# Interface variants of a nanobody directed at thymidylate kinase

The starting design was a 125-residue nanobody modelled against thymidylate kinase from Alphaproteobacteria, with all three complementarity-determining regions (CDRs) facing the enzyme.

Target sequence: MSGILITFEGGEGSGKTTQIQSLVKWLESEFSNTELVVTREPGGTEGAELIRDLLVRGASDRWQPITEALLMSASRHEHIKNVIEPALAQNKIVISDRFFDSTTIYQGIVGGVDAQAVATLTKLACGNVIPDLTFLMDMDAKVGLARAGNRDDDETRFEEKGLSFHQKVRDAFLKLAHMNENRFVIVDATKTTSEIADIIRNKVATLVAMKDAG

Starting design: EVQLVESGGGVVQPGRSLRLSCAASGFRLRFVVMHWVRQAPGKGLEWIGNIQDEGDTDYNPSLKSLVTISRDDSTNTLYLQMNSLRAEDTAIYYCAKQALAIVVSGNPIEYLDRWGKGTLVTVSS

A model of the two together, with the target as the first chain:
């Protein structure tokens, strides 16, 4: 079986981590001979963690949009070269919580970085590595924010970004998914954990069967 | 610099409850998966459970009814609540950070890249 890259995307509080853990448990039981790598972005290597630190600290407007995209892409390139590419070359299943689609949405469409610039940065960072399957965990932005935040002292970050920003993120992800239906599966994240897990498992089972046949 | 400092250990009578704390610095708990692990005298490490960045928890089945993991993002502090303590719960208790990229092995202890120094809990009458 060739290596498989599965990515999870979506706004804050959409349940990506819960569903990744459910998928991992299921894969371990159903495909016990295939090694799994679970990761997330930004980060995943020592260098990428240092870059993550720069990205997550400070005021929400700390970086020019293109600087932010460059930092995200640098973190991604380290992650690709040291974690994702080696795992795929060893025919592992790699599951990533966020990948280059997050940069297309957050830094690109919503953040205002030119689409061609984002595409160029993605090509430089990722080369020919493209997810085989991307789950978009879709949820109303107001519901997602309520699930993600329960601290009052973090309110400046959410208030500075605001509900309007998160609604734009959701709309942009949905548009991207509809433009890339061959790779994206839109998941209604308001369904029960079990219902969502069944949808994900069915799609992954089909993907694994296709990779085994080829 | 990443640091994890456990506290709240000590001597406690059987049947009592105890809450351990883990103060984190150098990173935000809300962005990572955090774990509790313990080591009884003369024994190996035993995984207790974790809390995901989104707040969901998972527990060692043998301990699930006795423990609760939580965190306070405002103080960047992780907690382990232990109830109905028994003599066999005597151990050094560690908090630990999961690496962002892991090779799944079925043993959660293999995923941990930063550890606290531990706090001793002694359950004794």
């Amino acid at each position: 079986m060739s290596g498989i890259l599965i990515t999870f995307e979506g706004g804050e509080g959409s349940g990506k981590t819960t569903q990744i853990q459910s998928l991992v448990k299921w894969l371990e039981s159903e495909f016990s001979n295939t090694e799994l790598v679970v990761t997330r972005e930004p980060g995943g290597t020592e260098g990428a963690e240092l870059i993550r630190d720069l990205l997550v600290r400070g005021a929400s407007d700390r970086w020019q949009p293109i600087t932010e995209a460059l930092l995200m892409s640098a973190s991604r390139h380290e992650h690709i070269k040291n974690v994702i590419e080696p795992a795929l070359a060893q025919n592992k299943i790699v599951i990533s919580d966020r990948f280059f689609d997050s940069t297309t949405i957050y830094q690109g469409i919503v953040g205002g970085v030119d689409a061609q610039a984002v595409a160029t940065l993605t090509k430089l960072a990722c080369g020919n590595v493209i997810p085989d399957l991307t789950f978009l965990m879709d949820m109303d932005a107001k519901v997602g924010l309520a699930r993600a935040g329960n601290r009052d002292d973090d309110e400046t970050r959410f208030e500075e970004k605001g509900l309007s920003f998160h609604q734009k993120v959701r709309d942009a992800f949905l548009k991207l998914a509809h433009m890339n239906e061959n790779r994206f599966v839109i998941v209604d994240a308001t369904k029960t954990t079990s219902e969502i897990a069944d949808i994900i498992r069915n799609k992954v089972a089909t993907l694994v069967a296709m990779k085994d046949a080829g | 610099e990443v640091q994890l400092v456990e506290s709240g250990g000590g001597v406690v009578q059987p049947g009592r409850s105890l809450r351990l704390s883990c103060a984190a610095s150098g990173f935000r708990l809300r962005f990572v998966v955090m774990h509790w692990v313990r080591q009884a005298p003369g024994k190996g490490l035993e995984w207790i459970g974790n809390i995901q960045d989104e707040g969901d928890t998972d527990y060692n089945p043998s301990l699930k009814s006795l423990v609760t993991i939580s965190r306070d993002d405002s103080t960047n502090t992780l907690y382990l609540q232990m109830n109905s303590l028994r003599a066999e719960d005597t151990a050094i208790y560690y908090c630990a950070k999961q690496a962002l990229a892991i090779v799944v092995s079925g043993n959660p202890i293999e995923y941990l890249d930063r550890w606290g120094k531990g706090t001793l809990v002694t359950v004794s009458s």

Numbering is sequential along each chain, and residues belong to the nanobody unless assigned to the target. CDR3 lay along a target strand, where Ile102 and Val104 formed backbone hydrogen bonds with target Val38 and Leu36, respectively. CDR2 met the target around Gly15 to Thr18, its Asp53 also forming a salt bridge with target Arg40. In CDR1, Phe31 rested against target Arg52.

All structures and changes in binding described here were predicted, not measured. Each candidate was built from, and compared with, the best design so far, termed the template.

## 1. p.Arg28Gly, p.Arg30Met and p.Ala101Tyr

Combining p.Arg28Gly, p.Arg30Met and p.Ala101Tyr weakened the modelled interaction, and no reliable pose was obtained. Ala101 had fitted against target Thr39, Gly44 and Val83, where a tyrosine ring may have lacked room, although the CDR1 mutations could also have contributed.

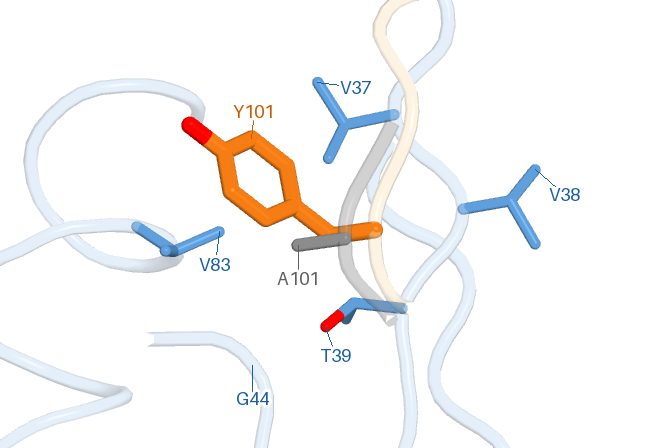
Close-up of p.Ala101Tyr, with the old side chain in gray, the new one in orange and target residues, including Thr39, Gly44 and Val83, in blue. These views use one predicted model apiece and draw its polar contacts as dashes; only those that persist from model to model count as bonds in the text.

## 2. p.Phe31Tyr, p.Asp53Lys and p.Val103Ile

Predicted binding fell with p.Phe31Tyr, p.Asp53Lys and p.Val103Ile. Asp53 had hydrogen-bonded to target Thr17 and paired with target Arg40, so lysine plausibly exchanged attraction for repulsion. The candidate's placement was too uncertain to confirm this.

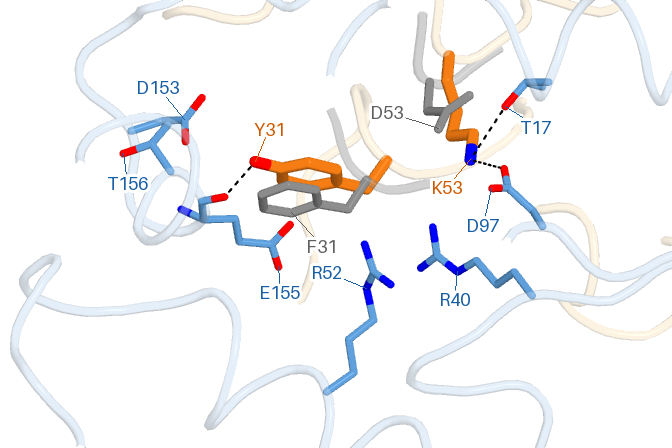
The p.Phe31Tyr and p.Asp53Lys sites with target Thr17, Arg40, Arg52 and Asp97.

## 3. p.Arg30Gly and p.Ile102Leu

The pair p.Arg30Gly and p.Ile102Leu made the modelled interaction far weaker and left the pose unresolved. Removing Arg30 from beside the like-charged target Arg151 thus brought no net benefit. Leucine may have fitted target Val38 less well than the strand-favoring isoleucine, or glycine may have loosened CDR1.

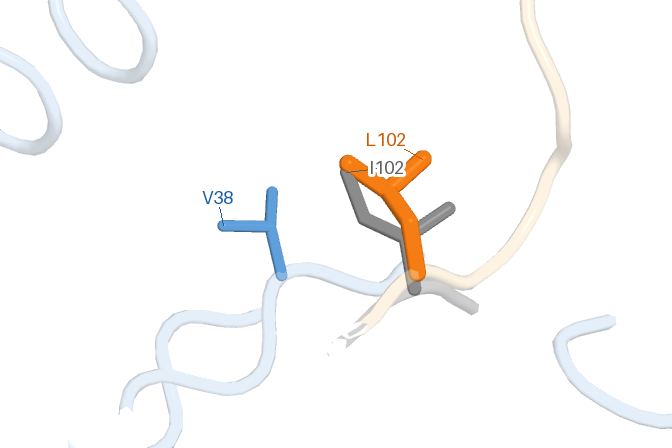
The p.Ile102Leu mutation beside target Val38.

## 4. p.Val32Tyr

On its own, p.Val32Tyr strengthened the modelled interaction, and this candidate became the template. Val32 in CDR1 had made no consistent contact, whereas tyrosine just reached target Glu49 and Arg52. Elsewhere, Phe31 gained packing against target Val56 and Lys97 a salt bridge with target Glu49. Asp53 no longer lay near target Asp97, although Glu54 lost its hold on target Gly15. The benefit probably arose partly from this wider adjustment.

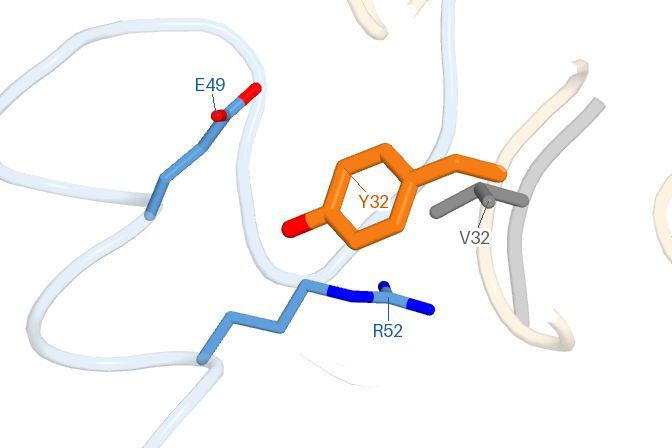
The p.Val32Tyr mutation with target Glu49 and Arg52.

## 5. p.Gln52Asp and p.Ile102Trp

A large loss in predicted binding followed p.Gln52Asp and p.Ile102Trp, and no dependable pose emerged. Gln52 had packed against target Thr17 and Gln21, which the shorter, charged aspartate may have suited poorly. Tryptophan may also have disturbed the strand pairing at target Val38.

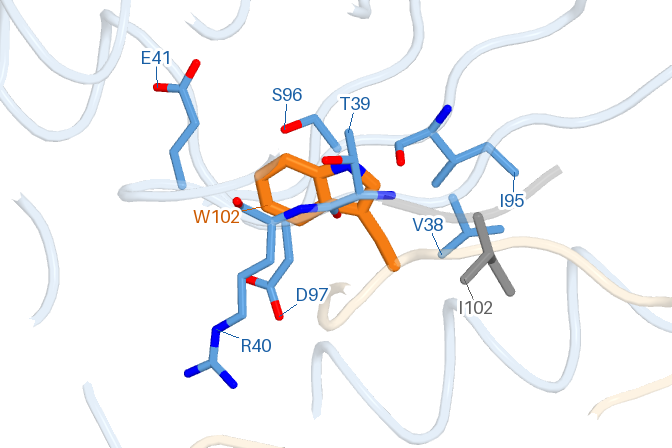
The p.Ile102Trp mutation, overlaid on the template's pose, with target Val38, Arg40 and Ile95.

## 6. p.Arg28Tyr

With p.Arg28Tyr, the modelled interaction was essentially unchanged, and the template was kept. A salt bridge with target Asp154 gave way to packing against target Val56 and Arg57, suggesting either an even exchange or a position of little influence.

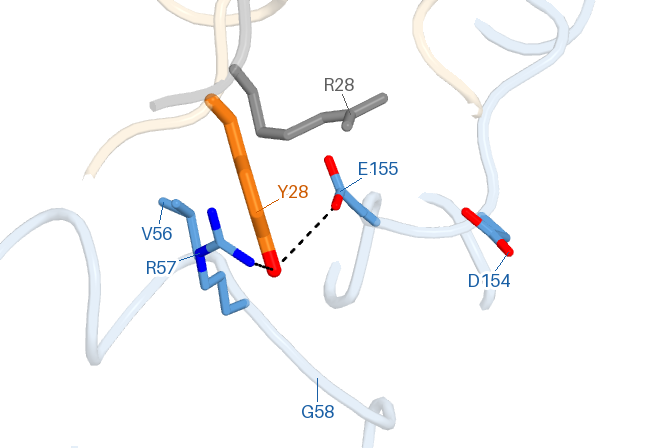
The p.Arg28Tyr mutation with target Val56, Arg57 and Asp154.

## 7. p.Arg30Asn, p.Asp56Leu and p.Ile102Met

The modelled interaction grew weaker with p.Arg30Asn, p.Asp56Leu and p.Ile102Met. Methionine preserved the backbone bond and packing at target Val38, and Val103 gained contact with target Glu35. However, Arg30's salt bridge with target Asp153 and Asp56's hydrogen bond to target Thr18 disappeared, which may explain the decline.

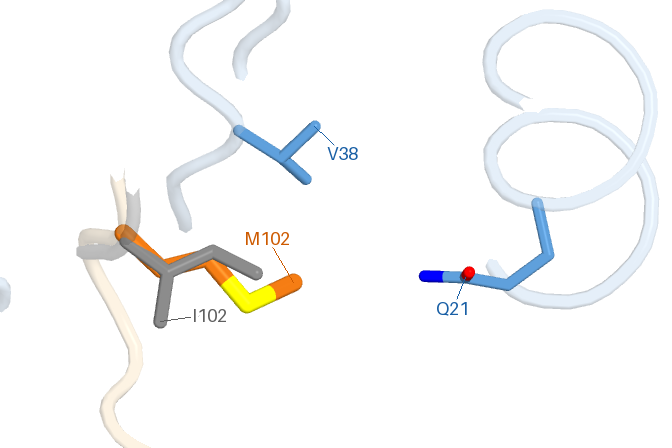
The p.Ile102Met mutation with target Gln21 and Val38.

## 8. p.Arg28Asn

Introducing p.Arg28Asn left predicted binding about level, and the mutation was not retained. The salt bridge with target Asp154 was lost without replacement, implying that this pairing had contributed little, as is common for solvent-exposed charges.

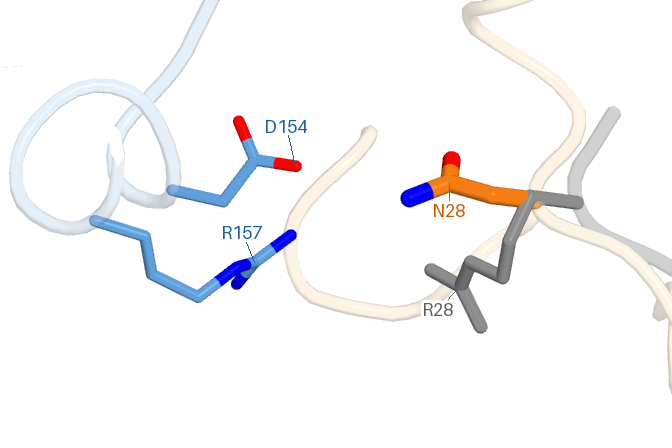
The p.Arg28Asn mutation with target Asp154 and Arg157.

## 9. p.Asp56Lys, p.Leu100Glu and p.Val103Asn

Together, p.Asp56Lys, p.Leu100Glu and p.Val103Asn weakened the modelled interaction. Glu100 formed a salt bridge with target Arg40, and Asn103 a hydrogen bond to target Lys92. Yet the new carboxylate also lay beside target Glu49, where leucine had packed, and Lys97 lost its bridge to that residue. Contacts from position 56 to target Thr18 and from Phe31 to target Val56 also vanished. These costs apparently outweighed the new polar bonds.

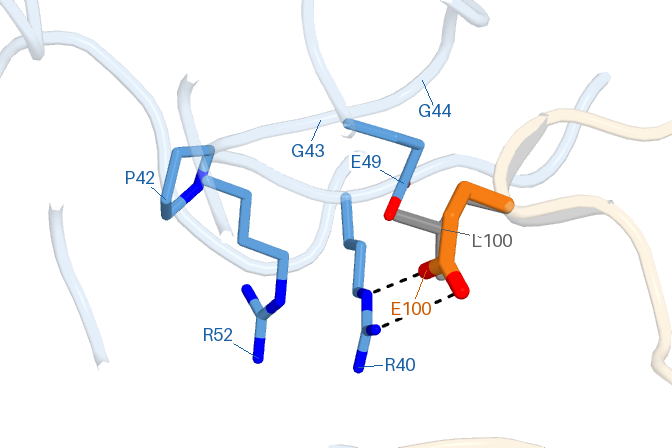
The p.Leu100Glu mutation with target Arg40, Glu49 and Arg52.

## 10. p.Phe31Glu and p.Val33Phe

The CDR1 mutations p.Phe31Glu and p.Val33Phe gave a stronger modelled interaction and were carried forward. Glu31 exchanged packing against target Val56 for a salt bridge with target Arg52 and a backbone hydrogen bond to target Arg40. Phe33 lay against target Thr17 and Gln21, whereas valine had lacked a stable partner. Charge complementarity and added packing could both have helped.

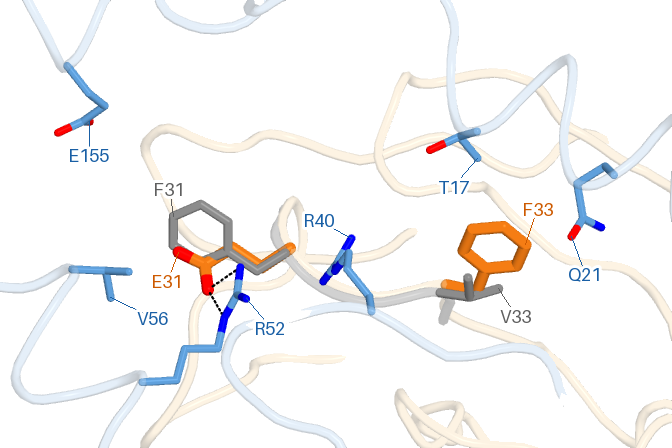
The p.Phe31Glu and p.Val33Phe sites with target Thr17, Gln21, Arg40 and Arg52.

## 11. p.Arg30Tyr, p.Tyr32Thr and p.Val103Tyr

Predicted binding dropped sharply with p.Arg30Tyr, p.Tyr32Thr and p.Val103Tyr, and the nanobody could not be placed reliably. In the template, Tyr32 now hydrogen-bonded to target Glu49, a distance threonine probably could not span. Arg30 and Val103 had only grazed the target, but rings there may have been hard to accommodate.

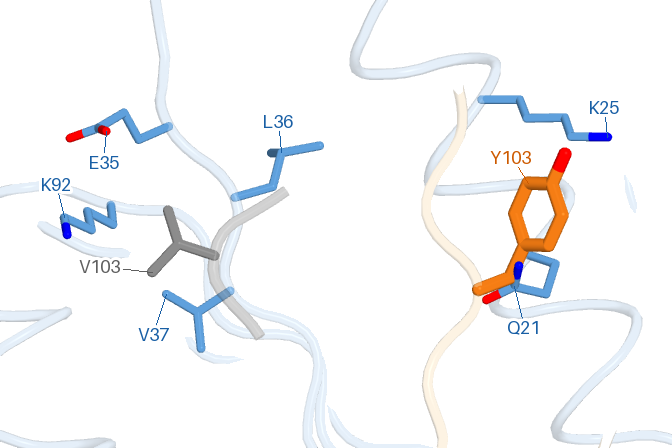
The p.Val103Tyr mutation, overlaid on the template's pose, with target Glu35, Leu36, Val37 and Lys92.

## 12. p.Asp53Arg, p.Ala101Trp and p.Val103Gln

The candidate bearing p.Asp53Arg, p.Ala101Trp and p.Val103Gln had a much weaker modelled interaction and no trustworthy pose. It combined suspected liabilities from candidates 1 and 2: bulk where alanine had met target Gly44 and Val83, and a positive charge where aspartate had paired with target Arg40.

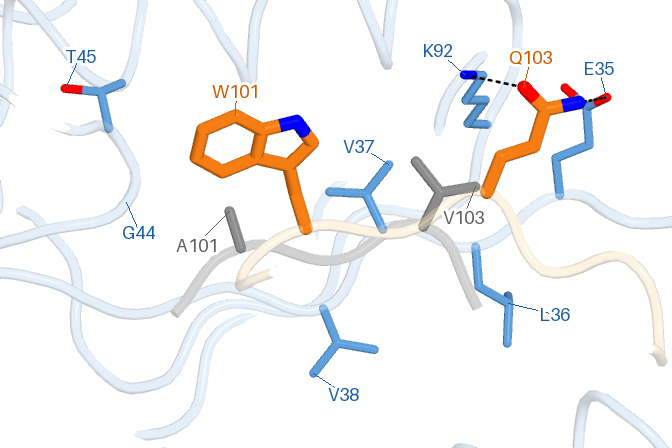
The p.Ala101Trp and p.Val103Gln sites with target Glu35, Val37, Gly44 and Lys92.

## 13. p.Arg30Tyr, p.Leu100Tyr and p.Val104Ile

With p.Arg30Tyr, p.Leu100Tyr and p.Val104Ile, the modelled interaction became far weaker. Tyr30 had no stable partner, but Tyr100 extended its packing from target Glu49 to target Gly44, Thr45 and Glu46, and Ile104 added target Val38 to valine's contacts. Glu31 came close to the nanobody's own Asp53, a possible repulsion, but the contacts did not readily explain so large a loss.

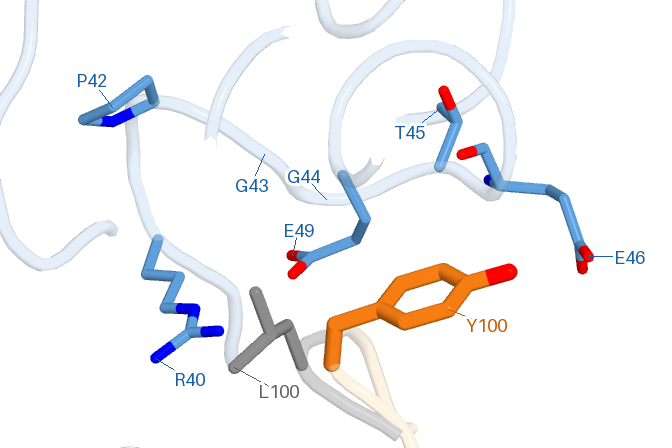
The p.Leu100Tyr mutation with target Gly44, Thr45, Glu46 and Glu49.

## 14. p.Leu100Tyr and p.Ile102Tyr

Pairing p.Leu100Tyr with p.Ile102Tyr greatly reduced predicted binding. Tyr100 packed against target Gly44 and Glu49, and Tyr102 kept the contacts with target Val38. However, Asp53 lost its salt bridge with target Arg40, which now met Tyr32, and Ala101 left target Val83. The larger rings appeared to fit at the expense of other contacts.

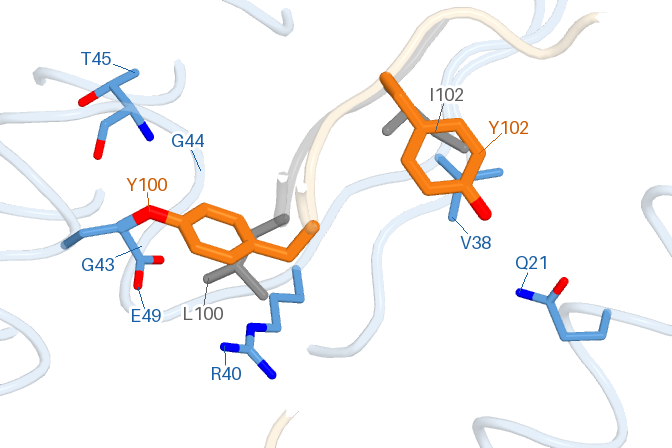
The p.Leu100Tyr and p.Ile102Tyr sites with target Val38, Arg40, Gly44 and Glu49.

## 15. p.Arg28Thr, p.Leu29Ile and p.Gln52Asn

The modelled interaction grew stronger with p.Arg28Thr, p.Leu29Ile and p.Gln52Asn, all of which entered the template. Gln52 had by now only brushed the target, whereas the shorter asparagine packed against target Thr17 and hydrogen-bonded to target Gln21. Glu54 took over from Asp56 in bonding to target Thr18. Neither Thr28 nor Ile29 made lasting contact, so Asn52 was the likeliest contributor, though it was not tested alone.

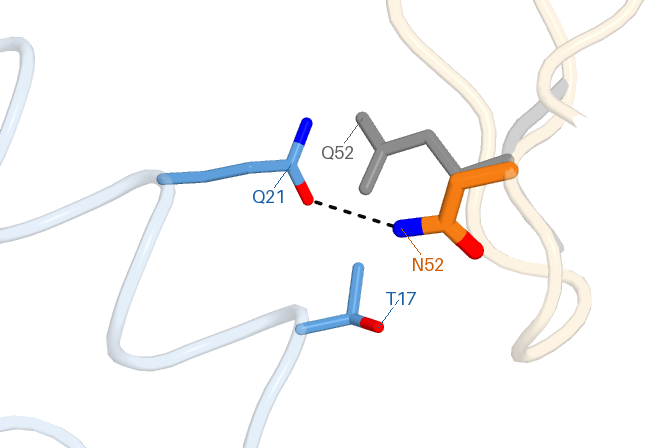
The p.Gln52Asn mutation with target Thr17 and Gln21.

## 16. p.Asp53Ser and p.Ile102Met

A far weaker modelled interaction resulted from p.Asp53Ser and p.Ile102Met. Serine kept the hydrogen bond to target Thr17 but lost the packing there and the salt bridge with target Arg40. Met102 retained the backbone bond to target Val38 and packed against it, while Asp56 and Ala101 regained target Thr18 and Thr39, respectively. The missing carboxylate was therefore a plausible cause, although methionine could not be excluded.

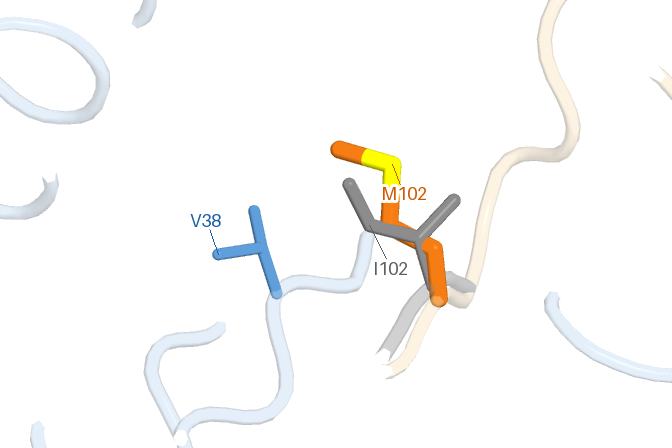
The p.Ile102Met mutation beside target Val38.

## 17. p.Tyr32Phe and p.Glu54Lys

The mutations p.Tyr32Phe and p.Glu54Lys severely weakened predicted binding and left the pose uncertain. Phenylalanine lacked the hydroxyl for bonding to target Glu49. Lysine, for its part, was unlikely to replace Glu54 as a hydrogen-bond acceptor at the backbone of target Thr17 and Thr18.

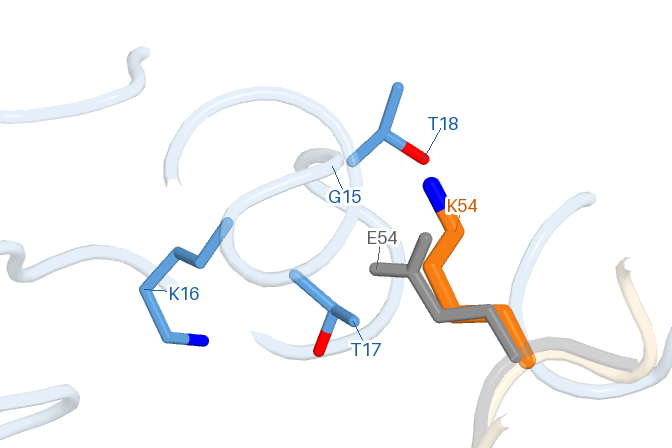
The p.Glu54Lys mutation, overlaid on the template's pose, with target Gly15 to Thr18.

## 18. p.Arg30Thr, p.Tyr32Trp and p.Ile102Thr

Combining p.Arg30Thr, p.Tyr32Trp and p.Ile102Thr made the modelled interaction much weaker, with no well-defined pose. Arg30 had no persistent contact to lose. Tryptophan may have failed to reproduce tyrosine's bond to target Glu49, and the polar threonine may have been a poor neighbor for target Val38.

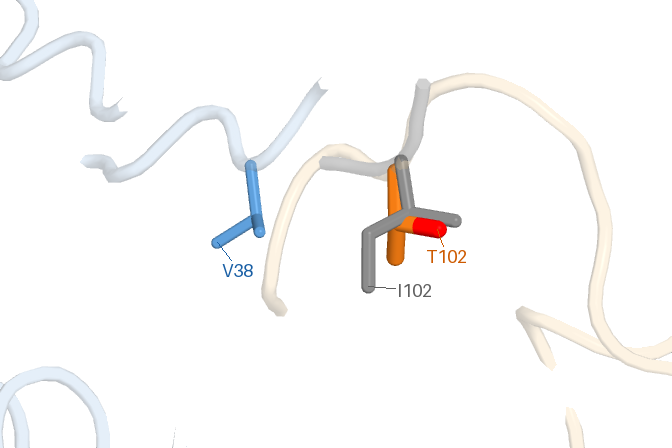
The p.Ile102Thr mutation beside target Val38.

## The resulting design and the target's preferences

Candidate 15 was the best overall, with a confidently modelled interface and far stronger predicted binding than the starting design. It carried p.Arg28Thr, p.Leu29Ile, p.Phe31Glu, p.Val32Tyr, p.Val33Phe and p.Gln52Asn.

Final design: EVQLVESGGGVVQPGRSLRLSCAASGFTIREYFMHWVRQAPGKGLEWIGNINDEGDTDYNPSLKSLVTISRDDSTNTLYLQMNSLRAEDTAIYYCAKQALAIVVSGNPIEYLDRWGKGTLVTVSS

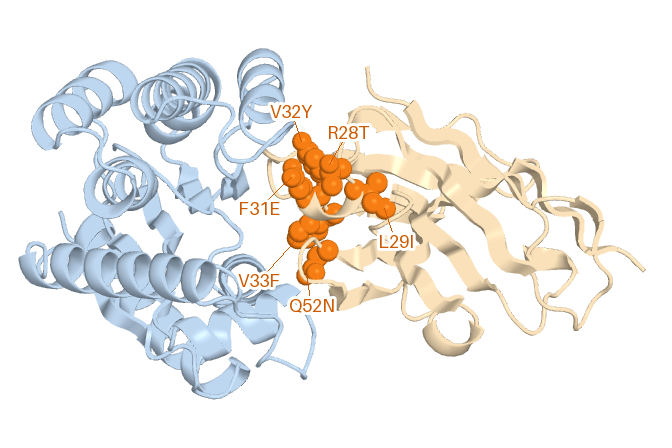
The final complex, with the target in pale blue, the nanobody in pale orange and side chains differing from the start as orange spheres.

In CDR1, the predictions favored an acid at position 31 facing target Arg52, tyrosine at 32 reaching target Glu49, and an aromatic ring at 33 against target Thr17 and Gln21, while position 28 was tolerant. In CDR2, they favored a short amide at 52 and carboxylates at 53 and 54, serving target Arg40 and the target backbone near Thr17, respectively. In CDR3, they favored the aliphatic Leu100, Ala101, Ile102 and Val104, with backbone pairing to the target strand.

The predictions disfavored candidates with positive charges in CDR2, large rings at positions 100 to 103, or replacements of Tyr32, Asp53 or Ile102. These mutations always occurred in combination, so their individual costs remained inferences.